# Editing a minibinder against a C-type lectin domain

The target is a C-type lectin domain-containing protein from Ovalentaria.

Target sequence: SHNHKYECDVGWQSFQAGCYKLLSEKSDWNVAQKACQKMDANLVSIHTLPEMEFIIRNIKKDLDQVWIGLHDREMQMDFQWTDHTPVIFTFWHPYEPNNFRNTQEDCVSMWGPDARWDDVPCNTSLPFICKKLGTKSDGKPQNQECKQVLNVFFHCICC

Starting minibinder: GLSEEEYEELMRVFVQIGKRALRAYSVEMQEQGRYVPYDRAVYREVFRVDELFEKYKPLLQEMFPNVSAEELKELLRRFLERFLS

The predicted pose of the binder on its target:
């Protein structure tokens, strides 16, 4: 592989090509997403079990509940990541409700020590995790690299 | 007919039925080591109207006693079809 290490800004933790940051100040989901966007990031998307395990051990740790970037706000049951990557991995809490409350729950948090996912009202005030791509640390000009969303791939020599 | 308020409540219940079905399928697949996308093929596998209606029929009849079982099932079918086409 010609992949190089990726660097993250101070205060962000690295995993593969991604950089992750916990924001412990609680906010609703929309404010959290906008806060991530101000840092050139999105609420975290999660695509593999190793990525989820990294987040559990290194980012969420012992916090009870945190926002992630999954939502179905635009169309109910049509879950999407805010960074527009495909939803190819899910880690839902096994939930067996005995009532059907009329509360609209369009935003997704990870909850508890296993960090299983649960949809909750988007106005819930929670800490949150931002994610953005890292930058190559080899000193080469970055104009020679293209990446695929599903795989970290050696940079494309773009025309 | 069915009041606007009753219809909206029924639709919210159908959303909950659909969300729970998707969640249960995802958990089951994950326990088997399989990770599936949320796409049309998954919706077709999960949104089997006959099975979902039979599972939730007692709840639906209790919440909406003035709507026949046949009408409840047809409304559920129409609701879920938007994800199957």
């Amino acid at each position: 592989s010609h992949n190089h290490k990726y660097e993250c800004d101070v205060g962000w933790q690295s995993f593969q090509a991604g950089c992750y940051k916990l924001l412990s100040e609680k906010s609703d989901w929309n404010v959290a997403q906008k806060a991530c966007q101000k840092m050139d990031a999105n609420l975290v998307s999660i695509h593999t079990l190793p990525e989820m395990e990294f987040i559990i051990r290194n980012i969420k740790k012992d916090l009870d509940q945190v926002w992630i970037g999954l939502h179905d706000r635009e169309m109910q049951m049509d879950f999407q990541w805010t960074d527009h990557t495909p939803v190819i991995f899910t880690f839902w809490h096994p939930y067996e409700p005995n009532n059907f409350r009329n509360t609209q729950e369009d935003c997704v948090s990870m909850w508890g020590p296993d960090a299983r996912w649960d949809d909750v009202p988007c106005n819930t005030s929670l800490p949150f995790i931002c994610k953005k791509l890292g930058t190559k640390s080899d000193g080469k000009p970055q104009n020679q690299e293209c990446k695929q969303v599903l795989n970290v791939f050696f940079h494309c020599i773009c025309c | 007919g069915l009041s606007e308020e009753e219809y909206e409540e029924l639709m919210r219940v159908f959303v909950q039925i659909g969300k729970r079905a998707l969640r249960a399928y995802s958990v089951e697949m994950q326990e088997q080591g399989r990770y599936v996308p949320y796409d049309r093929a998954v919706y077709r596998e999960v949104f089997r109207v006959d099975e979902l209606f039979e599972k939730y029929k007692p709840l639906l009849q209790e919440m909406f006693p003035n709507v026949s079982a046949e009408e409840l099932k047809e409304l559920l079918r129409r609701f879920l079809e938007r994800f199957l086409s």

All structures and changes in binding described here are computed predictions, and none has been checked by experiment.

## Trial 1: V27K

The starting design is the first baseline. Its Val27, in helix 1, rests against the target's Trp92 and Pro94, and this edit replaces it with lysine.

The change is expected to reduce affinity sharply, and the variant cannot be placed on the target with confidence. Tryptophan and proline rings suit a compact, nonpolar neighbor, so a long, charged side chain is probably a poor match here. The baseline keeps valine.

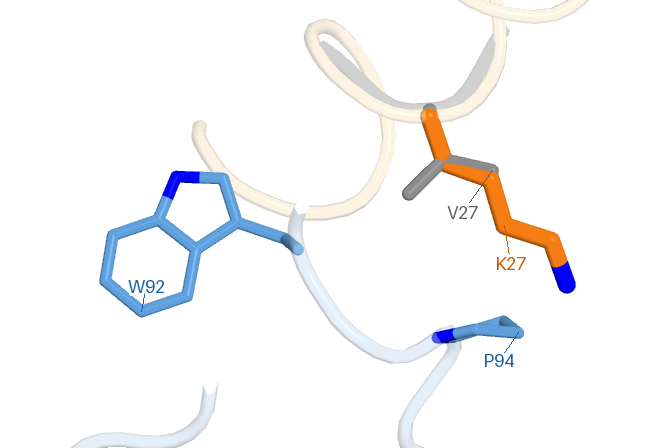
V27K, superimposed on the baseline pose near the target's Trp92 and Pro94, with the old side chain in gray, the new one in orange and target residues in blue. Dashes in these pictures mark polar contacts in a single prediction; only those that persist from model to model count as bonds in the text.

## Trial 2: S26L and F47Q

The binder's Ser26, in helix 1, hydrogen bonds to the target's Thr90, while its Phe47, in a loop, lies against the target's Met77. They become leucine and glutamine, respectively.

Together the edits are expected to reduce affinity greatly, and no reliable binding pose emerges. Leucine cannot make the serine's hydrogen bond, and glutamine is a more polar partner for methionine than phenylalanine is. Either edit could be responsible, or both, and neither is kept.

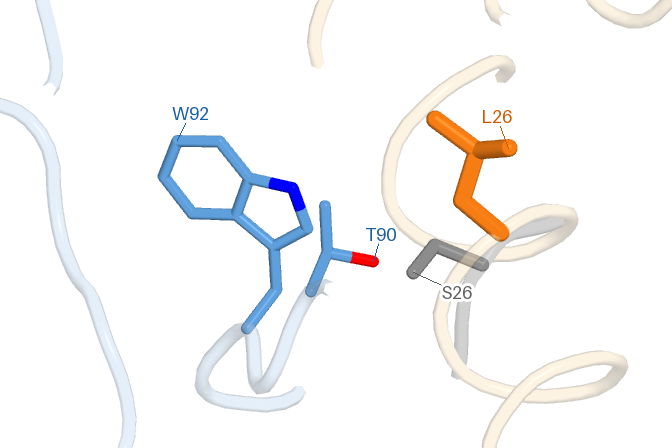
S26L, superimposed on the baseline pose, with the target's Thr90 and Trp92.

## Trial 3: R20H

Histidine replaces the binder's Arg20, a helix 1 residue that lies along the target's Pro97 and Phe100.

Affinity is expected to stay about the same. His20 still touches Pro97 but trades Phe100 for the target's Tyr95, and the binder's Arg23 gains a hydrogen bond to that tyrosine. The gains and losses may simply balance, which suggests that this position does not strictly need arginine's charge. The baseline is unchanged.

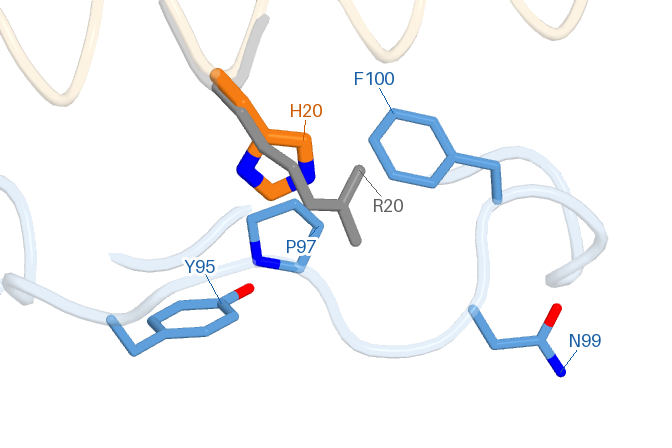
R20H beside the target's Tyr95, Pro97, Asn99 and Phe100.

## Trial 4: F83L

Phe83, in the binder's helix 4, is one of several nonpolar residues around the target's Met77. Here it becomes leucine.

No appreciable change in affinity is expected. Leu83 also reaches Met77, so in this version of the design a smaller nonpolar side chain seems able to do the ring's job. With nothing gained, phenylalanine stays.

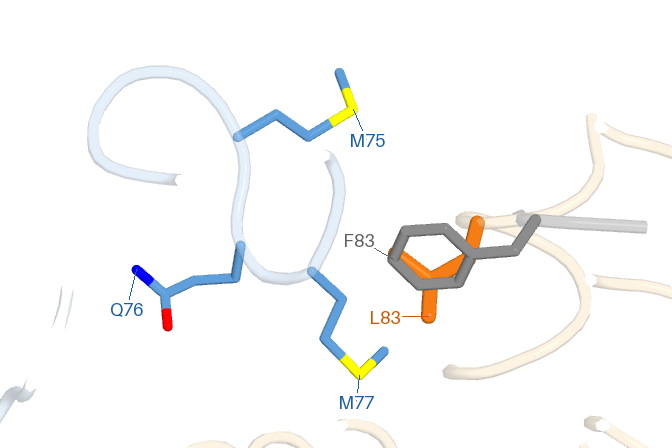
F83L next to the target's Met75, Gln76 and Met77.

## Trial 5: Y35F

The binder's Tyr35 sits in the loop after helix 1 and leans on the target's Phe89. Changing it to phenylalanine removes only the hydroxyl.

This edit is expected to leave affinity essentially as it was. Phe35 keeps the Phe89 contact and also touches the target's Leu49. The aromatic ring is probably the useful part of this residue, with the hydroxyl adding little. The baseline retains tyrosine.

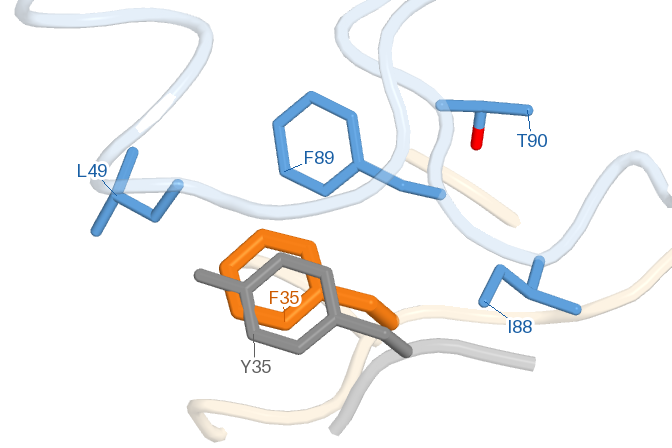
Y35F with the target's Leu49, Ile88, Phe89 and Thr90.

## Trial 6: Q30N

Gln30, in the binder's helix 1, contacts the target's Phe91. Asparagine has the same amide group on a side chain one carbon shorter.

The expected result is a large reduction in affinity, with the binder's position on the target left uncertain. The shorter side chain may fail to reach Phe91, and asparagine is also less favorable in a helix. An edit that looks conservative can still change both reach and backbone preference. This one is dropped.

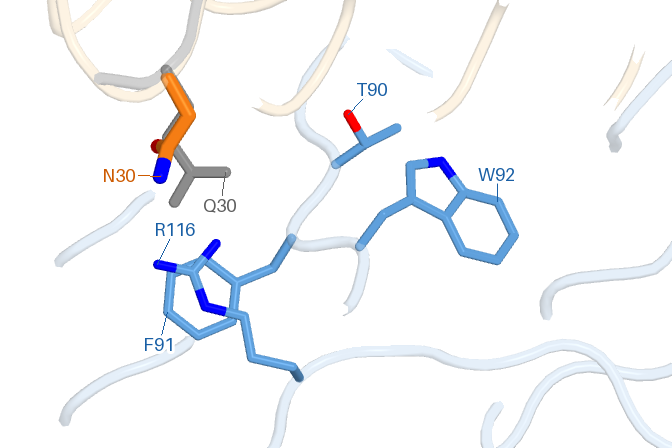
Q30N, superimposed on the baseline pose, with the target's Thr90, Phe91, Trp92 and Arg116.

## Trial 7: K19H

The binder's Lys19, in helix 1, forms salt bridges with the target's Asp72, Asp106 and Asp119. It also hydrogen bonds to the target's Gln76 and the backbone of Glu105, and touches Met77. This trial puts histidine in its place.

The substitution is expected to reduce affinity, and the modelled complex is too uncertain to read new contacts from. Histidine is shorter than lysine and mostly uncharged at neutral pH, so it likely cannot satisfy this cluster of aspartates. Lys19 remains.

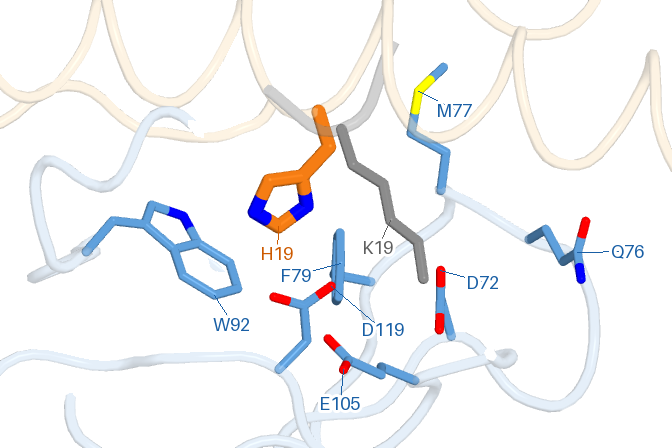
K19H among the target's Asp72, Gln76, Met77, Phe79, Trp92, Glu105 and Asp119.

## Trial 8: R12P and L22Y

Both edits fall in the binder's helix 1. Arg12, which has no consistent contact with the target, becomes proline. Leu22, which sits against the target's Met77, becomes tyrosine.

This pair is expected to reduce affinity substantially, and it yields no trustworthy pose. Proline lacks the backbone NH that a helix needs, so it can disturb the interface without touching the target. Tyrosine may also be too bulky beside Met77. The trial cannot separate these explanations, and both edits are discarded.

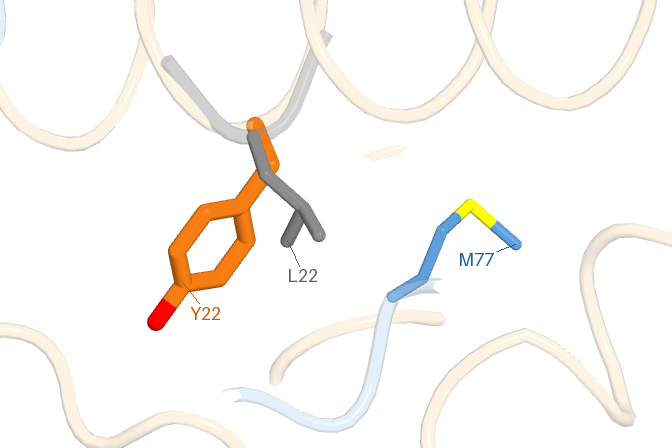
L22Y, superimposed on the baseline pose, beside the target's Met77.

## Trial 9: Q30E

The binder's Gln30, the helix 1 residue against the target's Phe91, now becomes glutamate, which is similar in size but negatively charged.

The edit is expected to enhance affinity greatly. Glu30 forms a salt bridge with the target's Arg116. Elsewhere, the binder's Arg20 gains a hydrogen bond to the backbone of the target's Glu96, and the binder's Tyr38 meets the target's Val87. The hydrogen bond from binder Ser26 to target Thr90 is lost.

The new charge pair is the likeliest reason for the predicted gain: glutamate keeps the reach that asparagine gave up and adds a charge that complements arginine. Q30E joins the baseline.

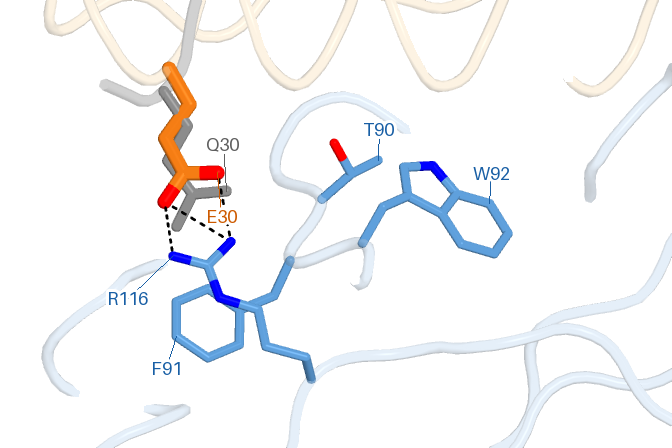
Q30E with the target's Thr90, Phe91, Trp92 and Arg116.

## Trial 10: R20S

In the new baseline, the binder's Arg20 hydrogen bonds to the backbone of the target's Glu96 and Pro97 and lies against Phe100. The edit shortens it to serine.

Affinity is expected to fall steeply, and the variant has no dependable placement on the target. In this setting, serine may be too small to replace what arginine supplies along the target loop, whereas histidine earlier offered a ring. The baseline keeps Arg20.

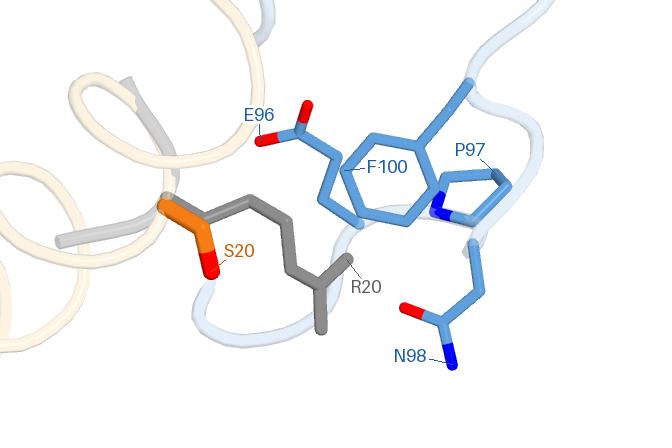
R20S, superimposed on the baseline pose, with the target's Glu96, Pro97, Asn98 and Phe100.

## Trial 11: R82N

Arg82, in the binder's helix 4, rests against the target's Met75. It is changed to asparagine.

A large reduction in affinity is expected. Asn82 makes no lasting contact with the target. Arginine's long carbon chain can serve as a nonpolar surface for methionine, and asparagine is probably too short to do the same. That lost contact may not explain the full size of the effect. The edit is not kept.

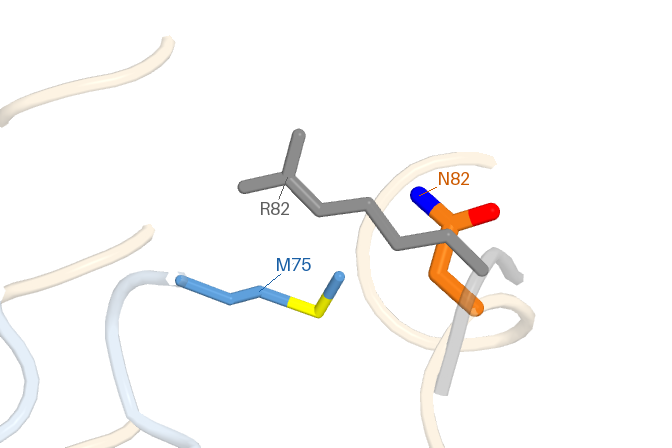
R82N near the target's Met75.

## Trial 12: R23F

The binder's Arg23, in helix 1, forms salt bridges with the target's Glu96, Asp118 and Asp119. It also hydrogen bonds to the backbone of the target's His93 and lies against Trp92 and Glu96. Phenylalanine takes its place.

This change is expected to enhance affinity. Phe23 nestles against the target's Phe79, Trp92 and Asp119. The salt bridges disappear, as do the contacts of binder Arg20 with the target's Glu96 backbone, binder Val27 with target Pro94, and binder Tyr38 with target Val87.

A plausible reading is that this spot favors a ring against its aromatic residues over a charge against its acids. Salt bridges carry a cost in stripping water from charged groups, so they can be worth less than they appear. R23F is carried forward.

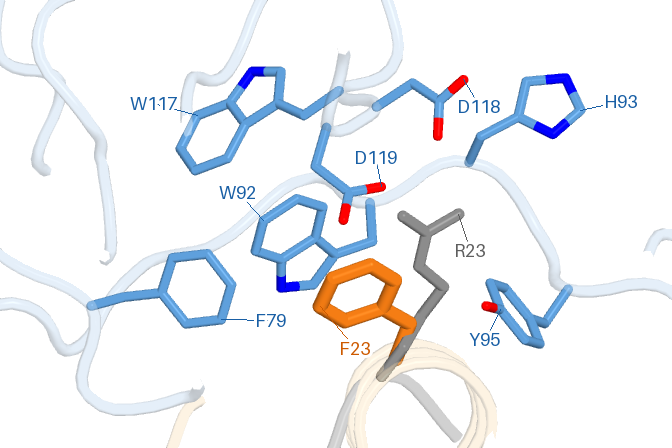
R23F among the target's Phe79, Trp92, His93, Tyr95, Trp117, Asp118 and Asp119.

## Trial 13: R20S and M63L

The binder's Arg20 now hydrogen bonds to the target's Tyr95 and lies against both Tyr95 and Phe100. The binder's Met63, in helix 3, also touches Phe100. They become serine and leucine, respectively.

The combination is expected to enhance affinity. Ser20 hydrogen bonds to the backbone of Tyr95 and touches the target's Pro97. Leu63 keeps the Phe100 contact, and its backbone hydrogen bonds to the target's Arg101. The binder's Val27 also regains the target's Pro94.

R20S fared badly in trial 10, so its effect appears to depend on its surroundings. Phe23, Leu63 or both may let the target loop settle against a smaller residue, or M63L may outweigh a cost from serine. Neither edit was tried alone on this baseline, so neither can take the credit. Both are adopted.

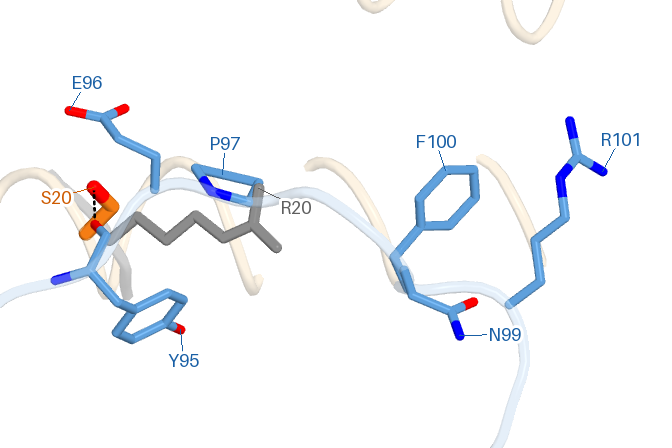
R20S with the target's Tyr95, Glu96, Pro97, Asn99, Phe100 and Arg101.

## Trial 14: F83L

The binder's Phe83 still sits against the target's Met77, and leucine is tried there again on the current baseline.

This time the edit is expected to reduce affinity. Leu83 keeps its Met77 contact, but the binder's Leu22 shifts from Met77 to the target's Phe79, and binder Val27 loses target Pro94. The binder's Tyr38 gains a contact with the target's Thr90 and a hydrogen bond between its own backbone and that of the target's Val87.

The smaller side chain may let the packing around Met77 rearrange in a way that this baseline tolerates less well than the starting design did. The contacts alone do not settle why. Phe83 stays.

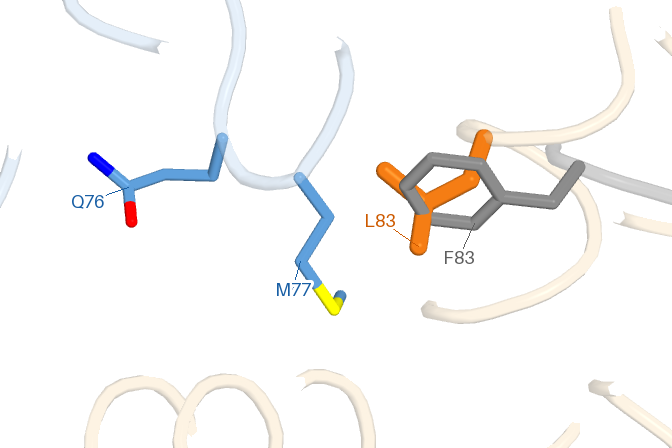
F83L beside the target's Gln76 and Met77.

## Trial 15: G18A

Gly18, in the binder's helix 1, only grazes the target's Met77. Alanine adds a single methyl group.

The edit is expected to reduce affinity markedly, and the binding pose becomes uncertain. Alanine usually stabilizes a helix relative to glycine, so crowding is the more likely explanation. There may be no room for a side chain between this helix, Met77 and the surrounding binder residues. Glycine is retained.

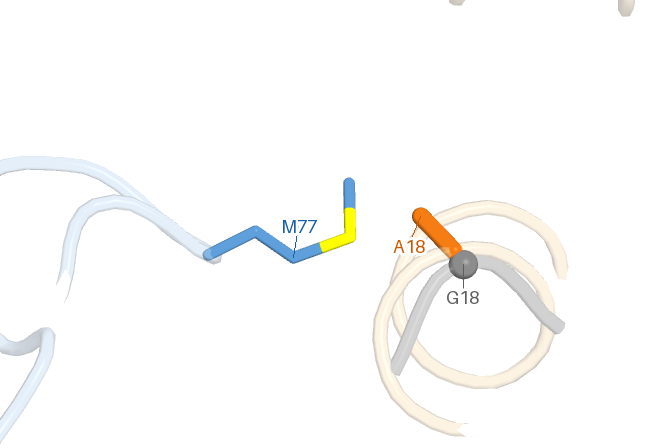
G18A, superimposed on the baseline pose, next to the target's Met77.

## The final design

The best design overall comes from trial 13 and carries R20S, R23F, Q30E and M63L. It is expected to have much higher affinity than the starting design, and its interface is modelled with confidence.

Final sequence: GLSEEEYEELMRVFVQIGKSALFAYSVEMEEQGRYVPYDRAVYREVFRVDELFEKYKPLLQELFPNVSAEELKELLRRFLERFLS

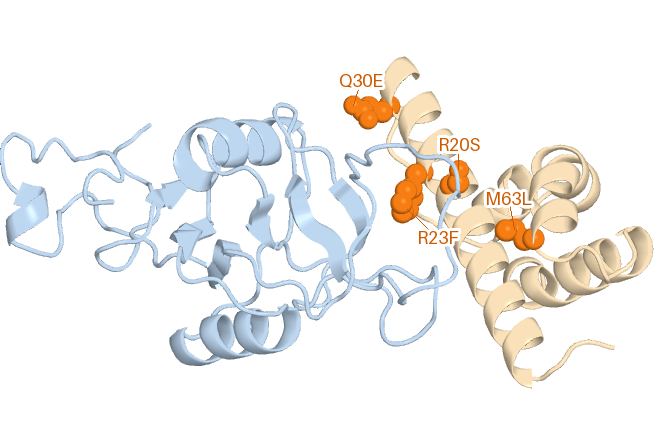
The final complex, with the target in pale blue, the binder in pale orange and the side chains that differ from the start as orange spheres.

## What this target wants from a binder

The predictions favor a helix laid across the target's loops, with charges at specific points. A long, positive side chain at binder position 19 meets the target's Asp72 and Asp119, and glutamate at position 30 pairs with the target's Arg116 while touching Phe91. Between them, an aromatic ring at binder position 23 is preferred against the target's Phe79, Trp92 and Tyr95, and a compact nonpolar residue at position 27 suits the target's Pro94.

They also favor a snug, nonpolar enclosure for the target's Met77, built from the binder's Leu22, Phe47, Phe79 and Phe83, with glycine at position 18. Nearby, the binder's long Arg82 covers the target's Met75. Either tyrosine or phenylalanine at binder position 35 serves against the target's Phe89. Along the target loop from Tyr95 to Arg101, the binder's Ser20 and Leu63 are favored as a pair, tested only with Phe23 present.

The predictions argue against lysine at binder position 27, histidine at 19, asparagine at 30 or 82, and even a methyl group at 18. Proline within helix 1 and changes to Leu22, Ser26 or Phe47 deserve caution, though these were tried only in pairs. Serine at position 20 and leucine at position 83 fare differently on different baselines, so they need to be reassessed whenever the rest of the binder changes.